# Reading a minibinder interface on chorismate mutase

The target is a bacterial chorismate mutase: MEITMKEVREEIDLIDKEIVLLLSQRQKCIEKAAFVKKRKSLVVDNKRIDEVISKVSNFGVDCGLSSEISVPLWTTLINLSIEHEFKEIDKLKEKA

The starting design is a 91-residue minibinder: SLAEKAAKIKKLADKFAEQLQKKINSSSGLEKFNLKFHLRYTKQTLEEFSSVSADESEESKEAFNFFANFLADEIKTHLGDKLLDELKKIQ

Modelled complex:
Amino acid sequence: MEITMKEVREEIDLIDKEIVLLLSQRQKCIEKAAFVKKRKSLVVDNKRIDEVISKVSNFGVDCGLSSEISVPLWTTLINLSIEHEFKEIDKLKEKA
Amino acid sequence: SLAEKAAKIKKLADKFAEQLQKKINSSSGLEKFNLKFHLRYTKQTLEEFSSVSADESEESKEAFNFFANFLADEIKTHLGDKLLDELKKIQ
């Protein structure tokens, strides 16, 4: 199969757009979680974090995605999402 | 009293943060990155708890229980059983 790097990069750009859209939807769920929890002490749940990483890693392997990519990626995503959730909780306290 | 328990658990959280910092200093890569986030979680959650009155109200008891559950989860996950006995004595 003969392909060009231009074609590969264009395909990656389209895929990245879809990833960003899905991450935006995921961020809205994090913001809903902040509203439901209202307290920072309820945000971090290490059992749930482990469950999410395991689910993503296992599904990733089934789809041909390396766990060397999925595990650190979701670890980082969850960590940044918790920080975002904390900021959302701060905003709720300011409006109360 | 809840005030005595609150003071003790705040000191335990500080001790956890110190031990977590030592683990961070001896770790690398993704583990170090992840532990640095958990140190920030501990400090922010402790700050939130520290702003709550330690009277005997149901709200204050609830805030204590949520913070204690958070701290227990962090200790067990990152340090194993070491500080859990101290936490149980406070509860």
């Amino acid at each position: 199969m003969e392909i060009t790097m231009k074609e590969v990069r264009e395909e990656i750009d389209l895929i990245d757009k879809e990833i960003v859209l899905l991450l935006s939807q995921r961020q809205k769920c994090i913001e809903k979680a902040a509203f439901v929890k209202k307290r920072k002490s309820l945000v971090v749940d290490n059992k749930r974090i482990d469950e999410v990483i395991s689910k993503v890693s296992n599904f990733g392997v089934d789809c041909g995605l390396s766990s060397e990519i999925s595990v650190p990626l979701w670890t980082t995503l969850i960590n940044l999402s918790i920080e975002h959730e904390f900021k959302e909780i701060d905003k709720l306290k300011e409006k109360a | 009293s809840l005030a005595e328990k609150a003071a003790k658990i705040k000191k335990l959280a500080d001790k956890f943060a110190e031990q977590l910092q030592k683990k961070i200093n001896s770790s690398s890569g993704l583990e170090k990155f992840n532990l640095k986030f958990h140190l920030r979680y501990t400090k922010q959650t402790l700050e939130e708890f520290s702003s709550v009155s330690a009277d005997e109200s149901e709200e204050s008891k609830e805030a204590f229980n949520f913070f204690a559950n958070f701290l227990a989860d962090e200790i067990k996950t990152h340090l194993g059983d070491k500080l859990l006995d101290e936490l149980k004595k406070i509860q």

The site has two parts. Along a helical stretch from P72 to K93, the target presents hydrophobic side chains such as L80, I82 and F86 among the polar N79 and the charged E83. A second stretch, part loop and part helix, runs from the basic R39 and K40 through V44 to D45 and N46. The binder's helix 2 reaches both parts, while its helix 3 meets the second.

All structures and changes in binding described here come from computation, not experiment. Each variant makes one replacement in the binder and is compared with the best design so far.

## 1. Variant E58D

With E58D, predicted binding is essentially unchanged. Position 58 lies in helix 3, and neither glutamate nor the shorter aspartate keeps a consistent contact with the target. The starting design is retained.

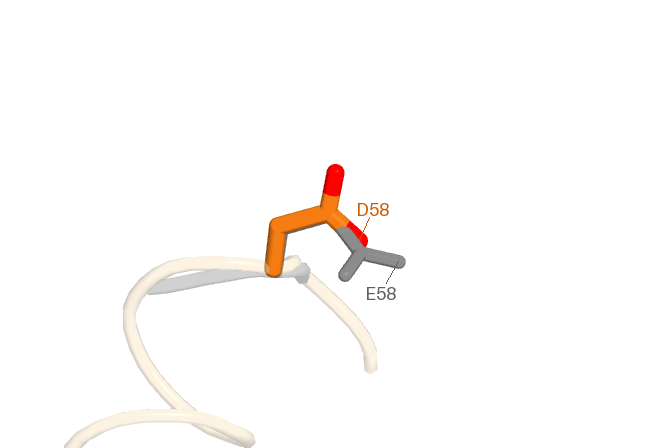
E58D, with the old side chain gray and the new one orange; target residues, blue in close-ups, are too distant to appear here. The close-ups each come from a single predicted structure, whose polar contacts are dashed; a bond that most other predictions lack is treated as absent in the text.

## 2. Variant Y41H

Y41H is expected to give a much weaker binder and is set aside. From helix 2, the tyrosine rests against target V44, I82, E83 and F86 and hydrogen-bonds to the side chain and backbone of N79. With histidine, the binder cannot be placed reliably, so its new contacts are unknown. A smaller, more polar ring plausibly covers this largely hydrophobic patch poorly.

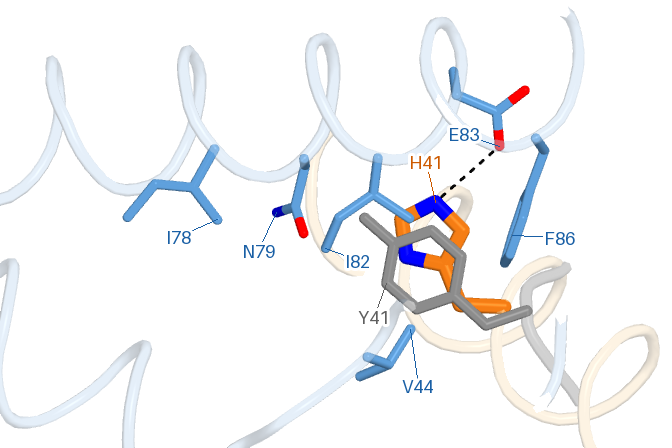
Y41H among target V44, I78, N79, I82, E83 and F86.

## 3. Variant E48G

E48G sharply reduces predicted binding and is not kept. The glutamate, in helix 2, lies against target R39, K40 and K93, forms a salt bridge with K93, and hydrogen-bonds to the backbone of K40 and S41. The glycine variant has no dependable bound arrangement. Glycine lacks a side chain to make these interactions and also tends to loosen helices; either effect could contribute.

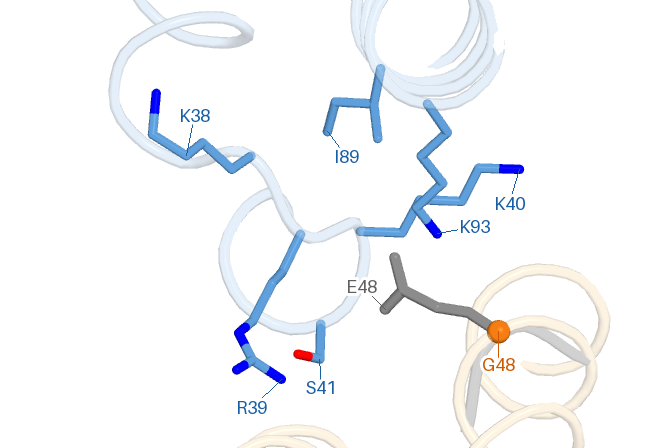
E48G laid onto the earlier design's pose, with target K38, R39, K40, S41, I89 and K93.

## 4. Variant E48Q

E48Q is far inferior by the score, so E48 stays. Glutamine has nearly the shape of glutamate, yet the position of this variant on the target is uncertain. A neutral amide cannot form the salt bridge to target K93 and is a weaker acceptor for backbone NH groups. Read together with E48G, this suggests that the carboxylate itself matters beside this basic part of the target.

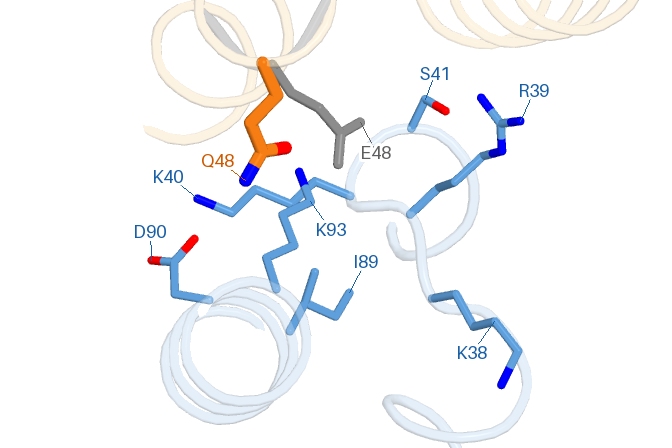
E48Q superimposed on the earlier design's pose, near target R39, K40, S41, D90 and K93.

## 5. Variant Q44Y

The modelled interface deteriorates greatly with Q44Y, which is dropped. The helix 2 glutamine hydrogen-bonds to target K40 and E83 and touches F86. No trustworthy complex emerges for tyrosine. Its rigid, bulky ring may be hard to fit among these neighbours, although that remains an inference.

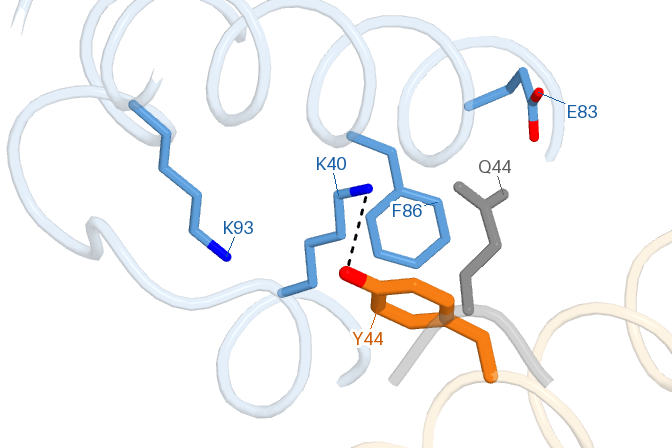
Q44Y with target K40, E83, F86 and K93.

## 6. Variant E74R

E74R is expected to hurt badly and is not adopted. In helix 3, the glutamate hydrogen-bonds to target N46; with arginine, the binding geometry is unresolved. Arginine reverses the charge, adds length and exchanges a hydrogen-bond acceptor for a donor. Any of these could upset the polar contacts around N46.

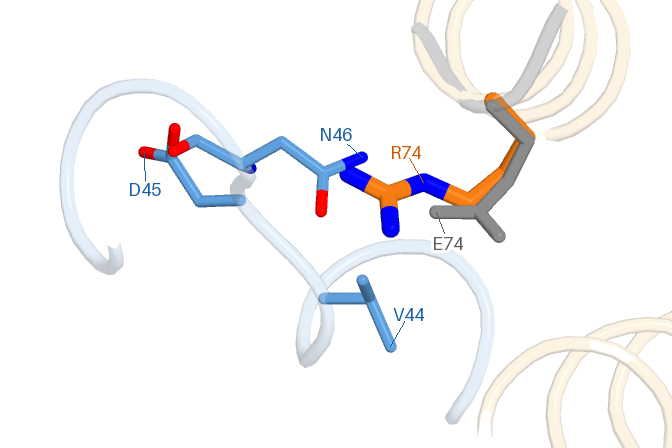
E74R laid onto the earlier design's pose, beside target V44, D45 and N46.

## 7. Variant E59Q

E59Q leaves predicted binding about where it was. This helix 3 glutamate only grazes target R39, and glutamine makes no lasting contact. Compare E48Q: the same chemical change is costly where the carboxylate is closely engaged and tolerated at the fringe. The starting design remains the best design so far.

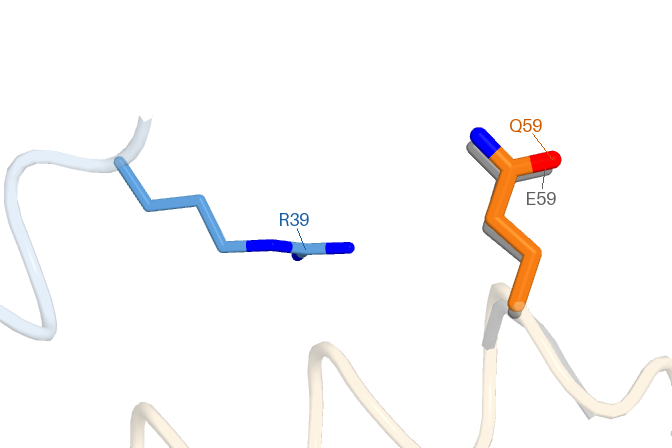
E59Q and target R39.

## 8. Variant Y41F

Predicted binding is improved by Y41F, which becomes the best design so far. Phenylalanine keeps the ring against target V44, I82, E83 and F86. Lacking the hydroxyl, it gives up the hydrogen bonds to target N79 and simply leans on that residue. Elsewhere, binder L30 loses its packing with target P72 and T75, and binder Q44 its hydrogen bond to target E83.

These losses do not by themselves explain a gain. One possibility is that stripping water from the hydroxyl costs more than its hydrogen bonds repay, so a wholly nonpolar ring suits the patch better.

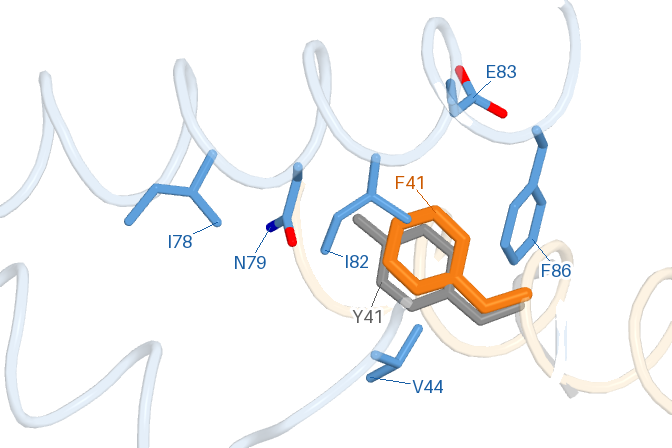
Y41F surrounded by target V44, I78, N79, I82, E83 and F86.

## 9. Variant F41I

F41I, made on the Y41F design, greatly reduces predicted binding, and F41 is retained. The phenyl ring spans target V44, N79, I82, E83 and F86, whereas the isoleucine variant finds no convincing placement. Hydrophobicity alone is apparently insufficient. Taken together, the residues tried here point to a need for a broad, flat, six-membered ring.

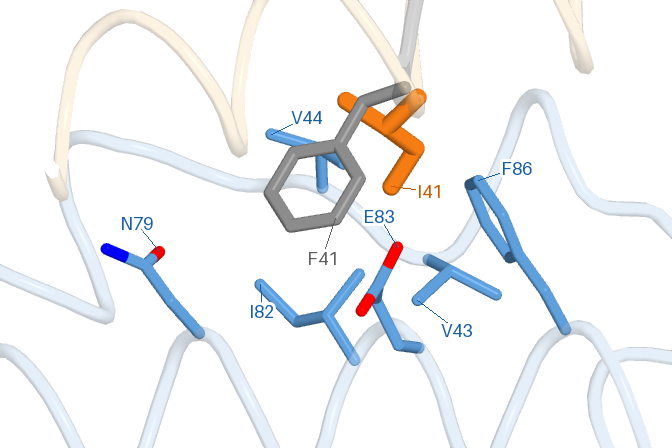
F41I overlaid on the earlier design's pose, with target V43, V44, N79, I82, E83 and F86.

## 10. Variant D73W

By the score, D73W is markedly inferior, and it is discarded. The helix 3 aspartate sits near the like charge of target D45, but hydrogen-bonds to both the backbone and side chain of target N46. Tryptophan trades those bonds for packing against target N46, K47 and D50.

Other contacts shift too. Binder E48 gains packing with target S41 as binder T45 loses it, and target R39 loses its salt bridge with binder E62 and its contact with binder F66. Relieving the repulsion and adding surface seemingly cannot offset the lost interactions.

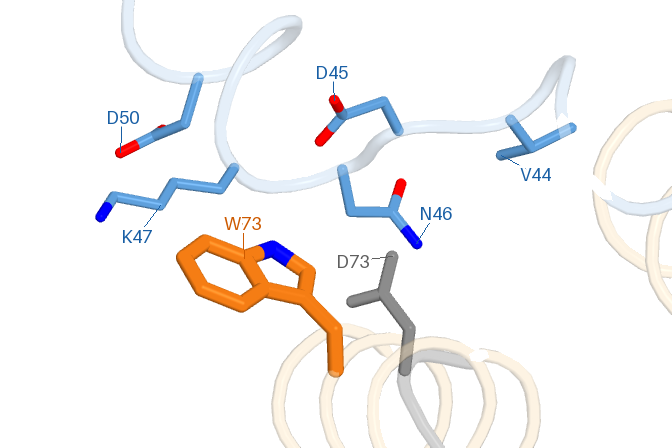
D73W beside target V44, D45, N46, K47 and D50.

## 11. Variant Q44A

Q44A is expected neither to help nor to hurt appreciably, and is not carried forward. Alanine still touches target F86 but gives up the hydrogen bond to target K40, which therefore appears dispensable. Alongside Q44Y, tested in the starting design, this suggests that the position tolerates trimming far more readily than added bulk.

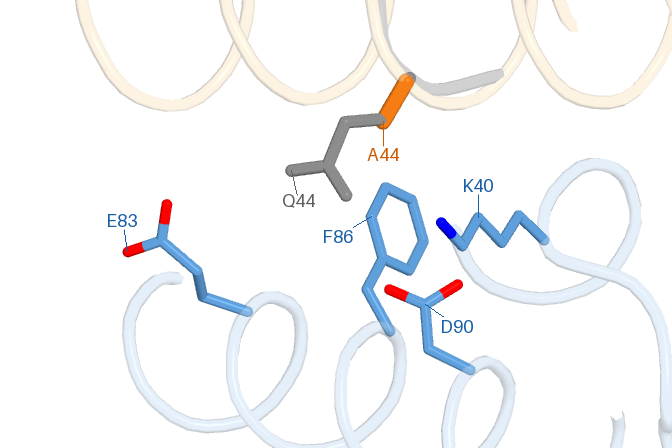
Q44A with target K40, E83, F86 and D90.

## 12. Variant L30A

Predicted binding hardly moves with L30A, so the leucine stays. In the best design so far, this helix 2 residue only brushes target P72 and T76, and alanine has no persistent contact. There is probably little here to lose.

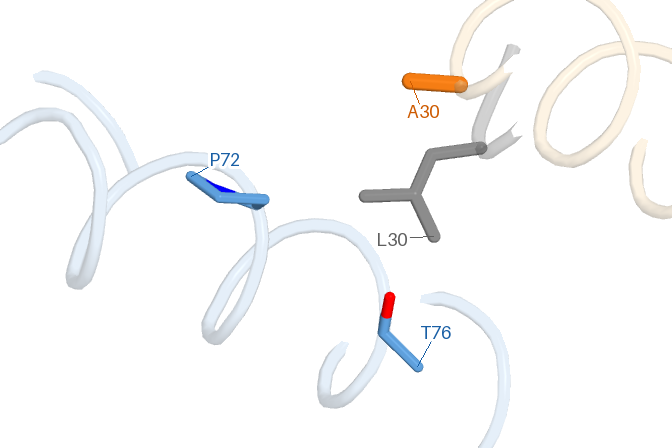
L30A near target P72 and T76.

## 13. Variant N34L

The N34L variant is expected to be a far weaker binder and is rejected. The helix 2 asparagine lies against target T75 and hydrogen-bonds to N79. Leucine is similar in size but cannot make that bond, and the model settles on no clear complex. A polar partner for target N79 may be important here, perhaps especially now that binder position 41 offers it no hydroxyl.

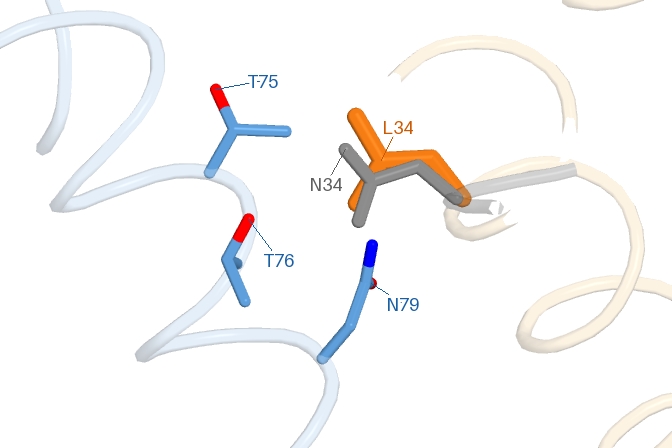
N34L laid onto the earlier design's pose, with target T75, T76 and N79.

## 14. Variant F37Y

F37Y is about level by the score. In helix 2, phenylalanine contacts target N79, L80 and E83; tyrosine keeps N79 and E83 but loses L80. Meanwhile binder L30 regains target P72 and T75, and binder Q44 again hydrogen-bonds to target E83. These changes may cancel, or each may matter little. The Y41F design remains the best design so far.

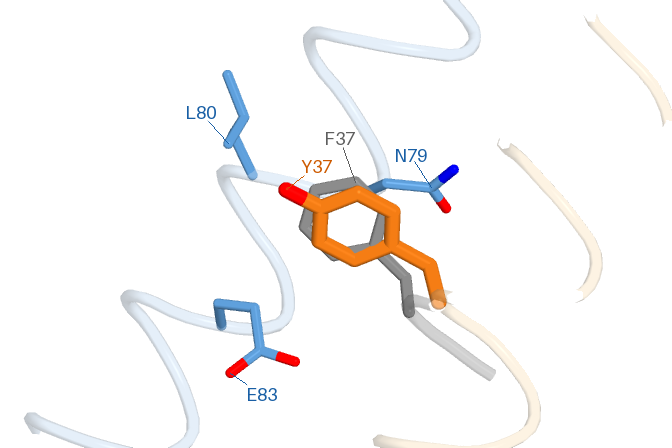
F37Y against target N79, L80 and E83.

## 15. Variant F66R

F66R leaves predicted binding roughly unchanged and is not taken forward. Like the phenylalanine it replaces in helix 3, arginine lies along target R39 and L42. It adds a hydrogen bond to target S41 but brings positive charge close to R39, which loses its salt bridge with binder E62. The binder's L30 and Q44 contacts return as in F37Y. Gains and penalties plausibly balance, and an aromatic ring seems unnecessary here.

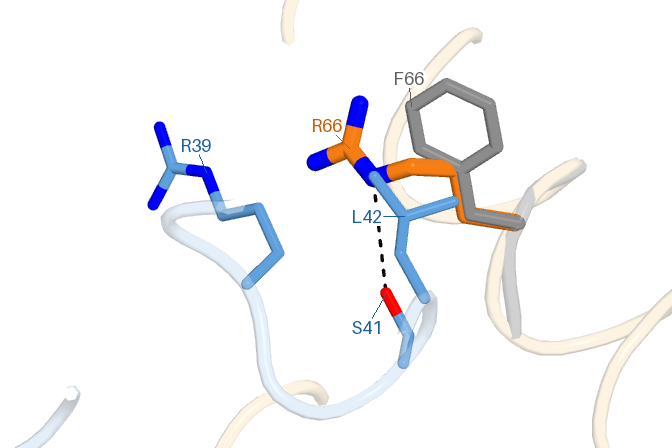
F66R with target R39, S41 and L42.

## 16. Variant F66D

The modelled interface improves with F66D, which joins Y41F in the best design so far. Aspartate preserves contact with target R39 and L42 and adds a salt bridge to R39. Elsewhere, binder Q44 switches its hydrogen bond from target K40 to E83, binder L30 regains target P72 and T75, and binder E48 loses its bond to the backbone of target S41.

The regained contacts also appear with F37Y and F66R, neither of which brings a predicted benefit. Charge pairing with R39 is therefore the likelier explanation.

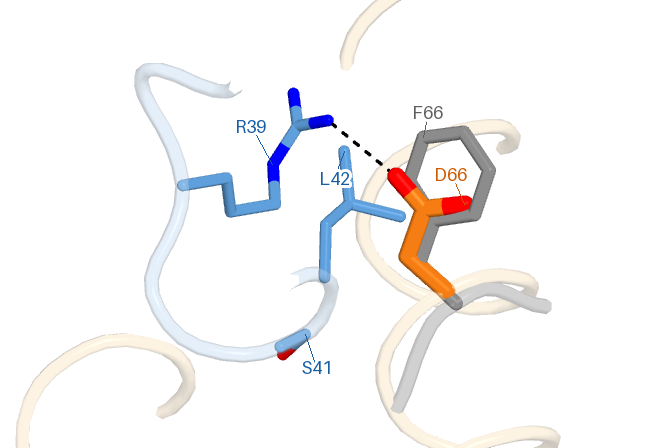
F66D with target R39, S41 and L42.

## The resulting design and what the target asks for

The best design overall carries Y41F and F66D and is far superior to the starting design by the score.

Its sequence is: SLAEKAAKIKKLADKFAEQLQKKINSSSGLEKFNLKFHLRFTKQTLEEFSSVSADESEESKEAFNDFANFLADEIKTHLGDKLLDELKKIQ

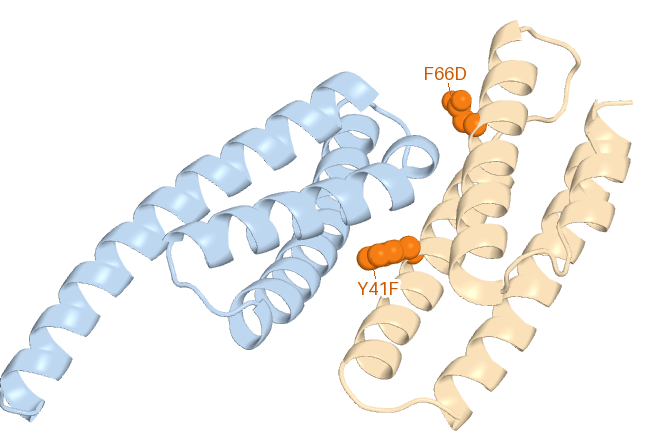
The whole final complex, with the target pale blue, the binder pale orange, and the changed side chains F41 and D66 as orange spheres.

The predictions favor an aromatic centre flanked by specific polar contacts. At binder position 41, phenylalanine is the preferred residue of those tried against target V44, I82 and F86. Tyrosine comes next, while histidine and isoleucine are to be avoided. Nearby, binder position 34 favors asparagine over leucine, probably for its hydrogen bond to target N79.

Toward the target's basic residues, the predictions favor carboxylates: binder E48 facing K93 and the K40 backbone, and binder D66 facing R39. Even the close neutral analogue at position 48 carries a large predicted cost. Around target N46, they favor keeping the hydrogen-bonding D73 and E74 of the binder, and avoiding tryptophan at 73 or arginine at 74.

Binder position 44 accepts glutamine or alanine, but the bulky tyrosine is disfavored. Positions 30, 37, 58 and 59 each tolerate the replacement tried, with no clear predicted gain.